# A helical minibinder against cyclin-dependent kinase inhibitor 3

The target was cyclin-dependent kinase inhibitor 3, isoform X2, from the tiger rattlesnake, Crotalus tigris. The site lay mainly on a helix near its C-terminus and the preceding loop, and the binder was a helical protein of 65 residues.

Target sequence: MSLTHQMRSPWGKNRHLFKYPGCRFKNIKRNLQKDIDELKSHGVLDVFVLCTKRELIKYRVPHLVETYQNYGITVHHHPISDGSTPDIARCCVILNELRNCLENKRKITIHCYGGLGRSCLMEACLLLQISDTVTPQQAIDCVRELRGSGAIQTLKQYNFLYDFPETLATYLATESKQPRSVSR

Starting binder: MTILEKFEELFEEAAKQIKNAPKKDRKKILKKYEKKFIKITKNADKEQRKYIEKRVEELEKLVKE

Folding the sequences together gives this model.
Amino acid sequence: MSLTHQMRSPWGKNRHLFKYPGCRFKNIKRNLQKDIDELKSHGVLDVFVLCTKRELIKYRVPHLVETYQNYGITVHHHPISDGSTPDIARCCVILNELRNCLENKRKITIHCYGGLGRSCLMEACLLLQISDTVTPQQAIDCVRELRGSGAIQTLKQYNFLYDFPETLATYLATESKQPRSVSR
Amino acid sequence: MTILEKFEELFEEAAKQIKNAPKKDRKKILKKYEKKFIKITKNADKEQRKYIEKRVEELEKLVKE
């Protein structure tokens, strides 16, 4: 499978993979049941929530995660501050969970408020991780083409992506030299 | 003009506009300039990007004052 095919094709039939229902969190009269029914009708059983608890409260959906769980949706809650980036260890955890879902052919939605930035950041990181030949600029361009020119929103997010291959390589090298303590 | 000289010129302009604006408008002004900073960083090396990012954090603090 060619790189170009992977960059365009793997996401084509899973257009809900990175859906951004941001405006729906602002409405105090928001109908979470309708949102859940829509997700399930598209075959989405895994949701990545990048909103902080503070954002969920601010947008009057403090029980969103619990509500998804009560309806049988698997929730991957990884808070990232708006406009910011995760540290590399957290990024790797998120990416591992994303890859596991994709390897098992599960449809996913990445859920964040106020825009595409955090969700698209994680999408771009995934592209960089699954291909040895994709450059940071190519990953950015790919995500902007798929999601729109506002997909990566802040300087911090661009710089995280520019540095991501080196940061990841350094992290993995350091982790292999510091094995965690074995516990029972 | 060097990358950092171009950046500093825009930074001073942004700081002035933010300081002179009502608090409610400061975030919008910062986002406008941040798009310009991103364009500059496309040609910047790693050390220059780190410098620019840290300076932009100063503007973020100014927005919240």

All structures and binding outcomes were estimated by computation, and none was measured.

On the target, Leu155 and Tyr158 formed a hydrophobic patch beside Thr154, Lys156 and Asn159, while Tyr162 adjoined an acidic edge made of Asp163 and Glu166. The binder approached with Glu34, Ile38 and Thr41 from its second helix and Lys46, Arg49, Ile52, Glu53 and Val56 from its third. Every swap was made in the binder, and each design was built on and compared with the current lead, initially the starting sequence.

## The acidic edge

With Lys46Glu, predicted binding was sharply reduced. Lysine had formed a salt bridge with the target's Glu166, whereas glutamate placed a negative charge near both that residue and Asp163. Repulsion was the likely cause, and contacts with target Leu155 and Lys156 were also lost elsewhere. The starting sequence remained the lead.

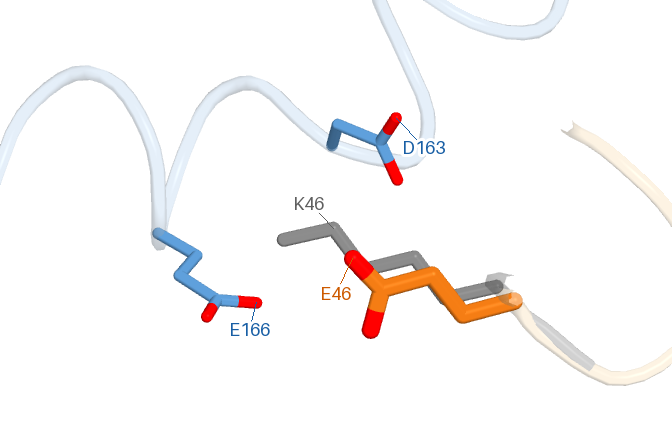
Lys46Glu near target Asp163 and Glu166, with the old side chain in gray, the new one in orange and target residues in blue. These views use one predicted model apiece and draw its polar contacts as dashes; some don't hold up in repeat predictions, and the text doesn't count them.

## The patch around Leu155 and Tyr158

Glu34Gln with Thr41Ala was predicted to bind better and became the current lead. Gln34 no longer packed against target Leu155, but kept glutamate's hydrogen bond to its backbone and the contact with Thr154. The smaller Ala41 touched target Tyr158 instead of Leu155. The binder's Lys42 also reached Tyr158, and its Arg49 gained a hydrogen bond to target Asn159. The helices may have seated more closely, although neither swap could be credited alone.

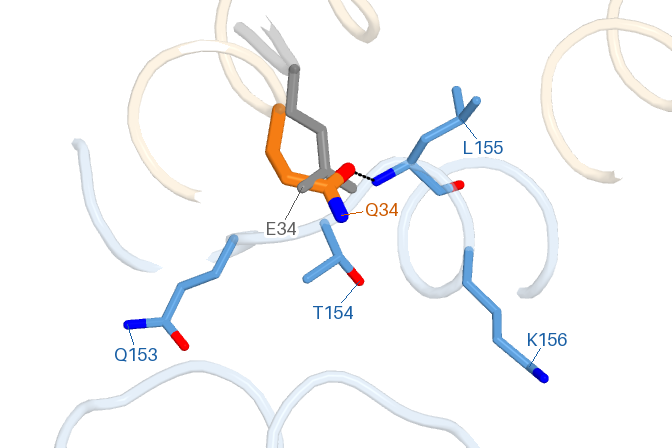
Glu34Gln beside target Gln153, Thr154, Leu155 and Lys156.

Ala41Phe was strongly disfavored by the calculation. Where alanine had met only Tyr158, the ring contacted target Leu155, Tyr158, Asn159 and Tyr162. The binder's Phe37 gained contact with Leu155 while its Ile52 lost it, suggesting that the added bulk disturbed the fit around that leucine.

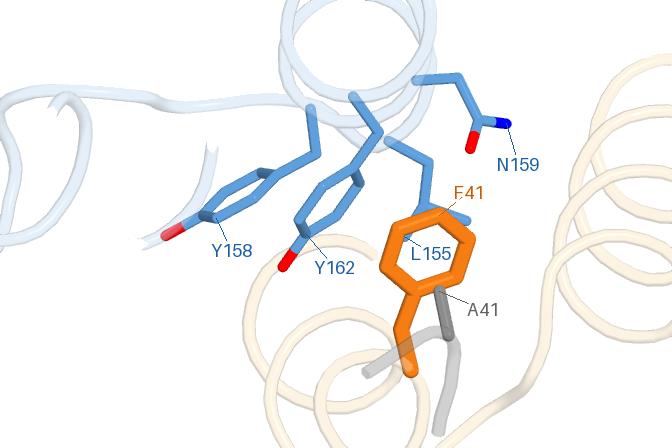
Ala41Phe among target Leu155, Tyr158, Asn159 and Tyr162.

Ile38His with Lys42Tyr was predicted to bind far worse. Ile38 had covered target Thr154, Leu155 and Tyr158, with Lys42 also resting on Tyr158. A polar histidine may have suited this patch poorly, but the complex could not be placed reliably enough to assign a cause.

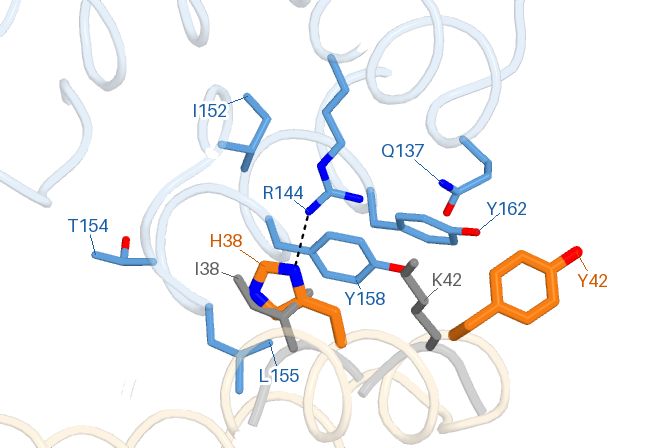
Ile38His and Lys42Tyr with target Arg144, Thr154, Leu155, Tyr158 and neighboring residues.

## The polar rim

Lys42Leu combined with Arg49Gln underperformed badly in silico. Arg49 had hydrogen-bonded to target Asn159, packed against Tyr162 and formed a salt bridge with Asp163. Glutamine is shorter and uncharged, so it could not have supplied that bridge. The modelled arrangement was uncertain, however, and the effect of leucine could not be separated.

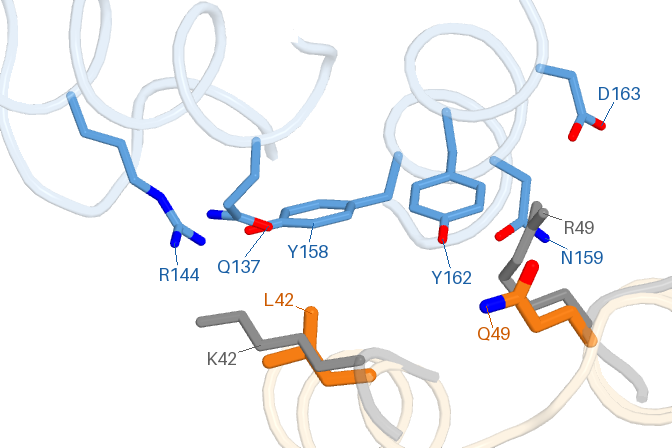
Arg49Gln and Lys42Leu near target Arg144, Tyr158, Asn159, Tyr162 and Asp163.

Lys27Asn and Glu53Trp together were predicted to impair binding severely. Lys27 had paired with target Asp82, despite lying near target Lys58, and Glu53 had packed against target Lys156 and hydrogen-bonded to Asn159. No dependable binding geometry emerged, leaving both the lost charges and the bulky indole as possible causes.

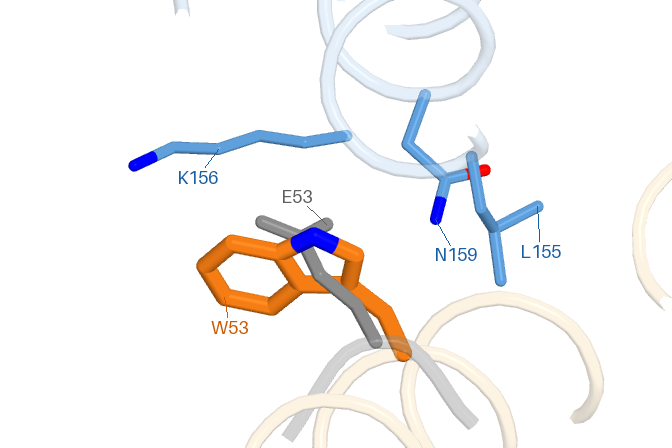
Glu53Trp beside target Leu155, Lys156 and Asn159.

A design carrying Ile3Pro, Lys31Asp and Lys42Gln was favored by the calculation, and all three swaps passed into the current lead. Position 3, in the first helix, made no persistent target contact with either residue, and position 31 lost only a marginal one with target Gln153. Gln42 preserved the packing on target Tyr158 while removing a positive charge near target Arg144. Relief of that repulsion was a plausible explanation, though it was not tested alone.

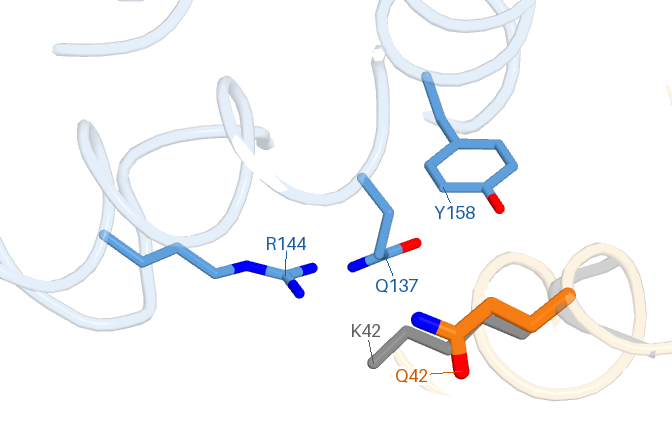
Lys42Gln near target Gln137, Arg144 and Tyr158.

## Packing between the helices and the target

On this background, Ala41Phe again greatly reduced predicted binding. This time the ring only grazed target Tyr158, against which alanine had packed. The binder's Phe37 and Val56 gained contact with target Leu155, but Ile52 lost it as before. Both results suggested that position 41 had little room for a large side chain.

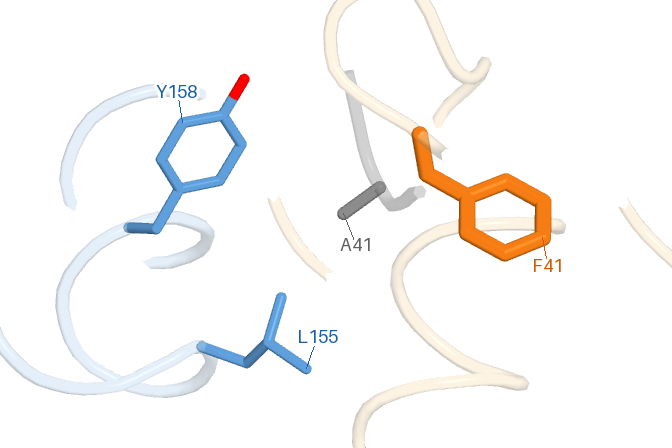
Ala41Phe beside target Leu155 and Tyr158.

The combination of Gln34Arg, Ile38Leu and Arg49Asn was predicted to bind worse. Arg34 lacked the hydrogen bond to the target's Leu155 backbone, and Leu38 exchanged target Thr154 for Gln153. Asn49 kept only a backbone hydrogen bond with target Asn159, giving up Tyr162 and Asp163. The binder's Lys46 picked up a salt bridge to Asp163, while its Gln42 left Tyr158. Any of these losses could have contributed.

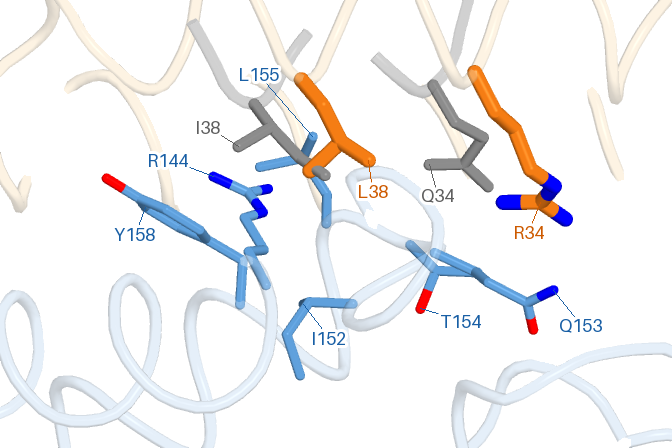
Ile38Leu and Gln34Arg near target Gln153, Thr154, Leu155 and Tyr158.

Ile52Met improved predicted binding and was carried into the current lead. Both side chains packed against target Leu155, so the contacts alone did not explain the gain. Flexible, unbranched methionine may have fitted the leucine more closely.

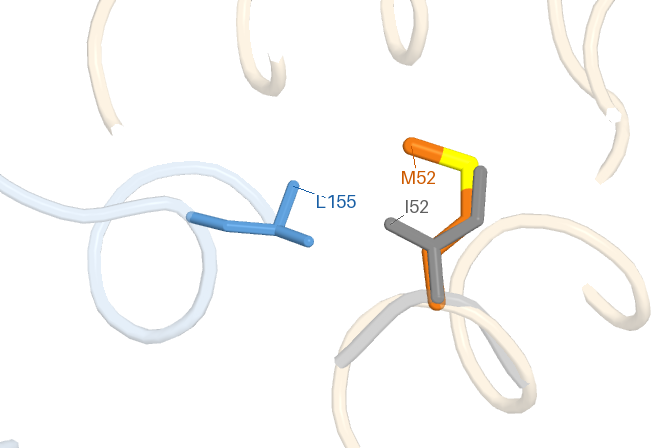
Ile52Met against target Leu155.

Ile38Leu paired with Val56Met was heavily disfavored by the calculation. Leu38 retained target Thr154, Leu155 and Tyr158 but touched Gln153 instead of Ile152, while Met56, like valine, only brushed Leu155. The binder's Arg49 gained contact with Tyr158 and its Gln42 lost it. These modest shifts did not clearly account for so large a decline.

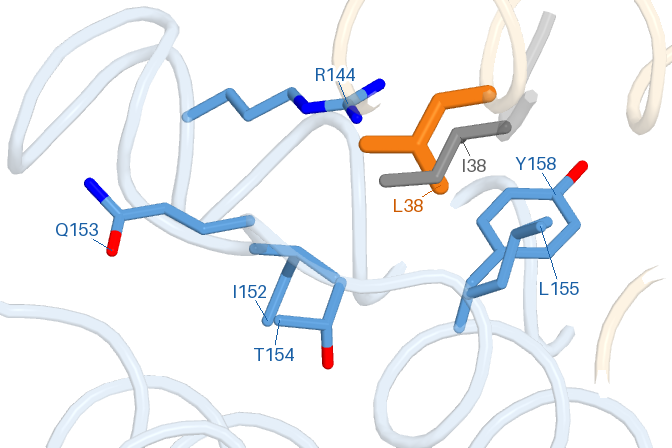
Ile38Leu among target Ile152, Gln153, Thr154, Leu155 and Tyr158.

When Ile38Leu was joined by Arg49Thr and Glu53Asp, predicted binding was much reduced. Leu38 shifted in the same way, and Gln42 again left target Tyr158. Thr49 still hydrogen-bonded to target Asn159 but lost the Tyr162 packing and the Asp163 salt bridge. Asp53 touched target Leu155 and Lys156 but no longer bonded to Asn159. The shorter side chains at 49 and 53 probably lacked the necessary reach.

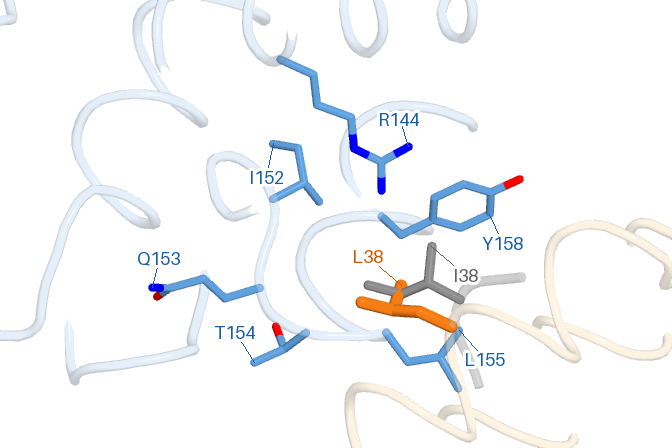
Ile38Leu with target Arg144, Ile152, Gln153, Thr154, Leu155 and Tyr158.

Ile38Tyr with Arg49Trp substantially underperformed in silico. Tyr38 left target Ile152, Thr154 and Leu155, hydrogen-bonding to Gln137 and packing on Tyr158 and Tyr162. Trp49 lay against target Asn159, Tyr162 and Asp163 without arginine's hydrogen bonds or salt bridge. The binder's Gln42 and Lys46 gained polar contacts, but Lys27, Ala41 and Met52 lost their partners, suggesting that the binder had shifted away from Leu155.

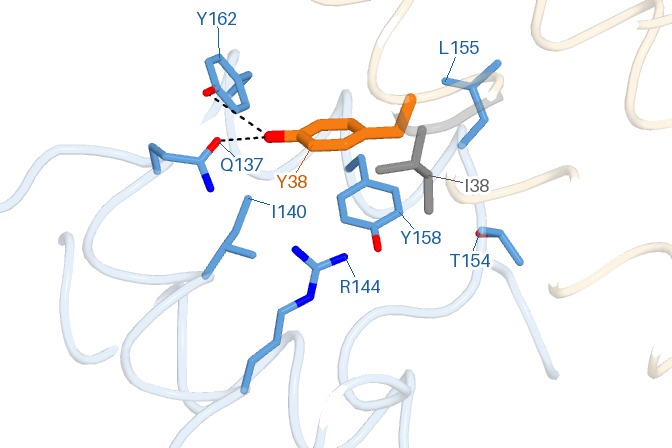
Ile38Tyr near target Gln137, Thr154, Leu155, Tyr158 and Tyr162.

## The flanks at Glu166 and Thr154

Lys46Tyr left predicted binding essentially unchanged and was not adopted. Tyrosine packed against target Asp163 in place of the salt bridge to Glu166, and the binder's Ile38 lost contact with target Ile152. The bridge therefore appeared replaceable, implying that the earlier Lys46Glu penalty arose mainly from the added negative charge.

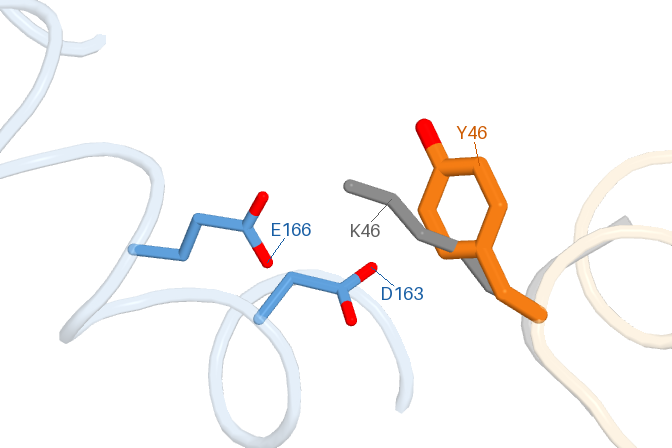
Lys46Tyr near target Asp163 and Glu166.

Gln34Arg on its own was predicted to impair binding. Arginine still packed on target Thr154 but lacked the hydrogen bond to the Leu155 backbone that both glutamate and glutamine had made. The binder's Lys27, Ile38 and Met52 also lost contact with target Asp82, Ile152 and Leu155, respectively, suggesting that the bond helped position the binder.

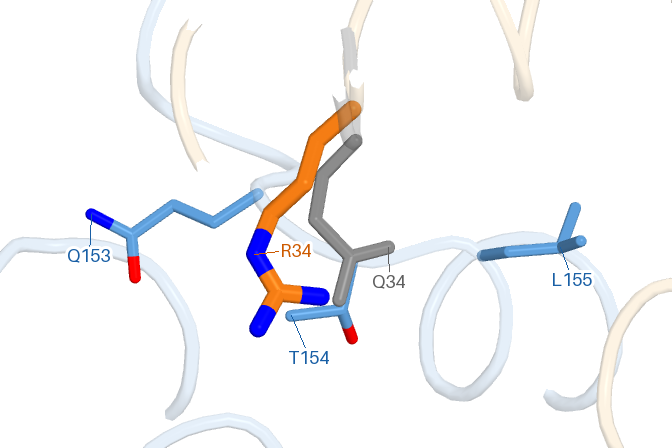
Gln34Arg beside target Gln153, Thr154 and Leu155.

## The resulting interface

The best design carried Ile3Pro, Lys31Asp, Glu34Gln, Thr41Ala, Lys42Gln and Ile52Met. It was predicted to bind far better than the starting sequence, with a confidently modelled interface.

Final binder: MTPLEKFEELFEEAAKQIKNAPKKDRKKILDKYQKKFIKIAQNADKEQRKYMEKRVEELEKLVKE

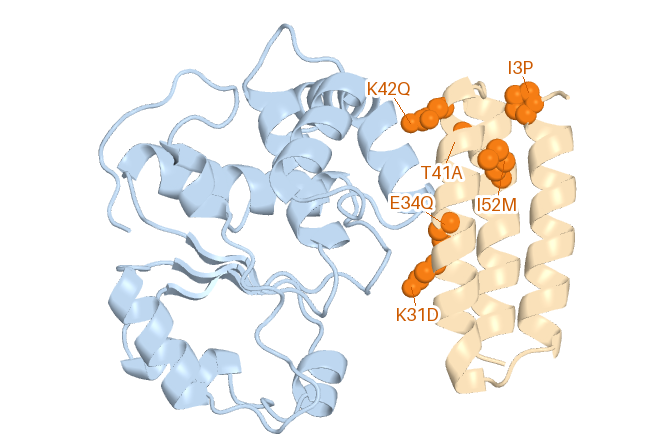
The whole final complex, with the target in pale blue, the binder in pale orange and side chains that differ from the start as orange spheres.

The predictions favored covering the target's Leu155 and Tyr158 with isoleucine at binder position 38, a small residue at 41 and methionine at 52. Around this core, they favored glutamine at 34 to bond to the Leu155 backbone and neutral glutamine at 42, near target Arg144. The best design also kept Arg49 across target Asn159, Tyr162 and Asp163, Glu53 against Lys156 and Asn159, and Lys27 opposite Asp82. Every design that replaced Ile38, Arg49, Glu53 or Lys27 was predicted to bind worse, although none of these was changed alone. Position 46 accepted lysine or tyrosine. The clearest choices to avoid, according to the predictions, were a negative charge at 46, a bulky ring at 41 and arginine at 34.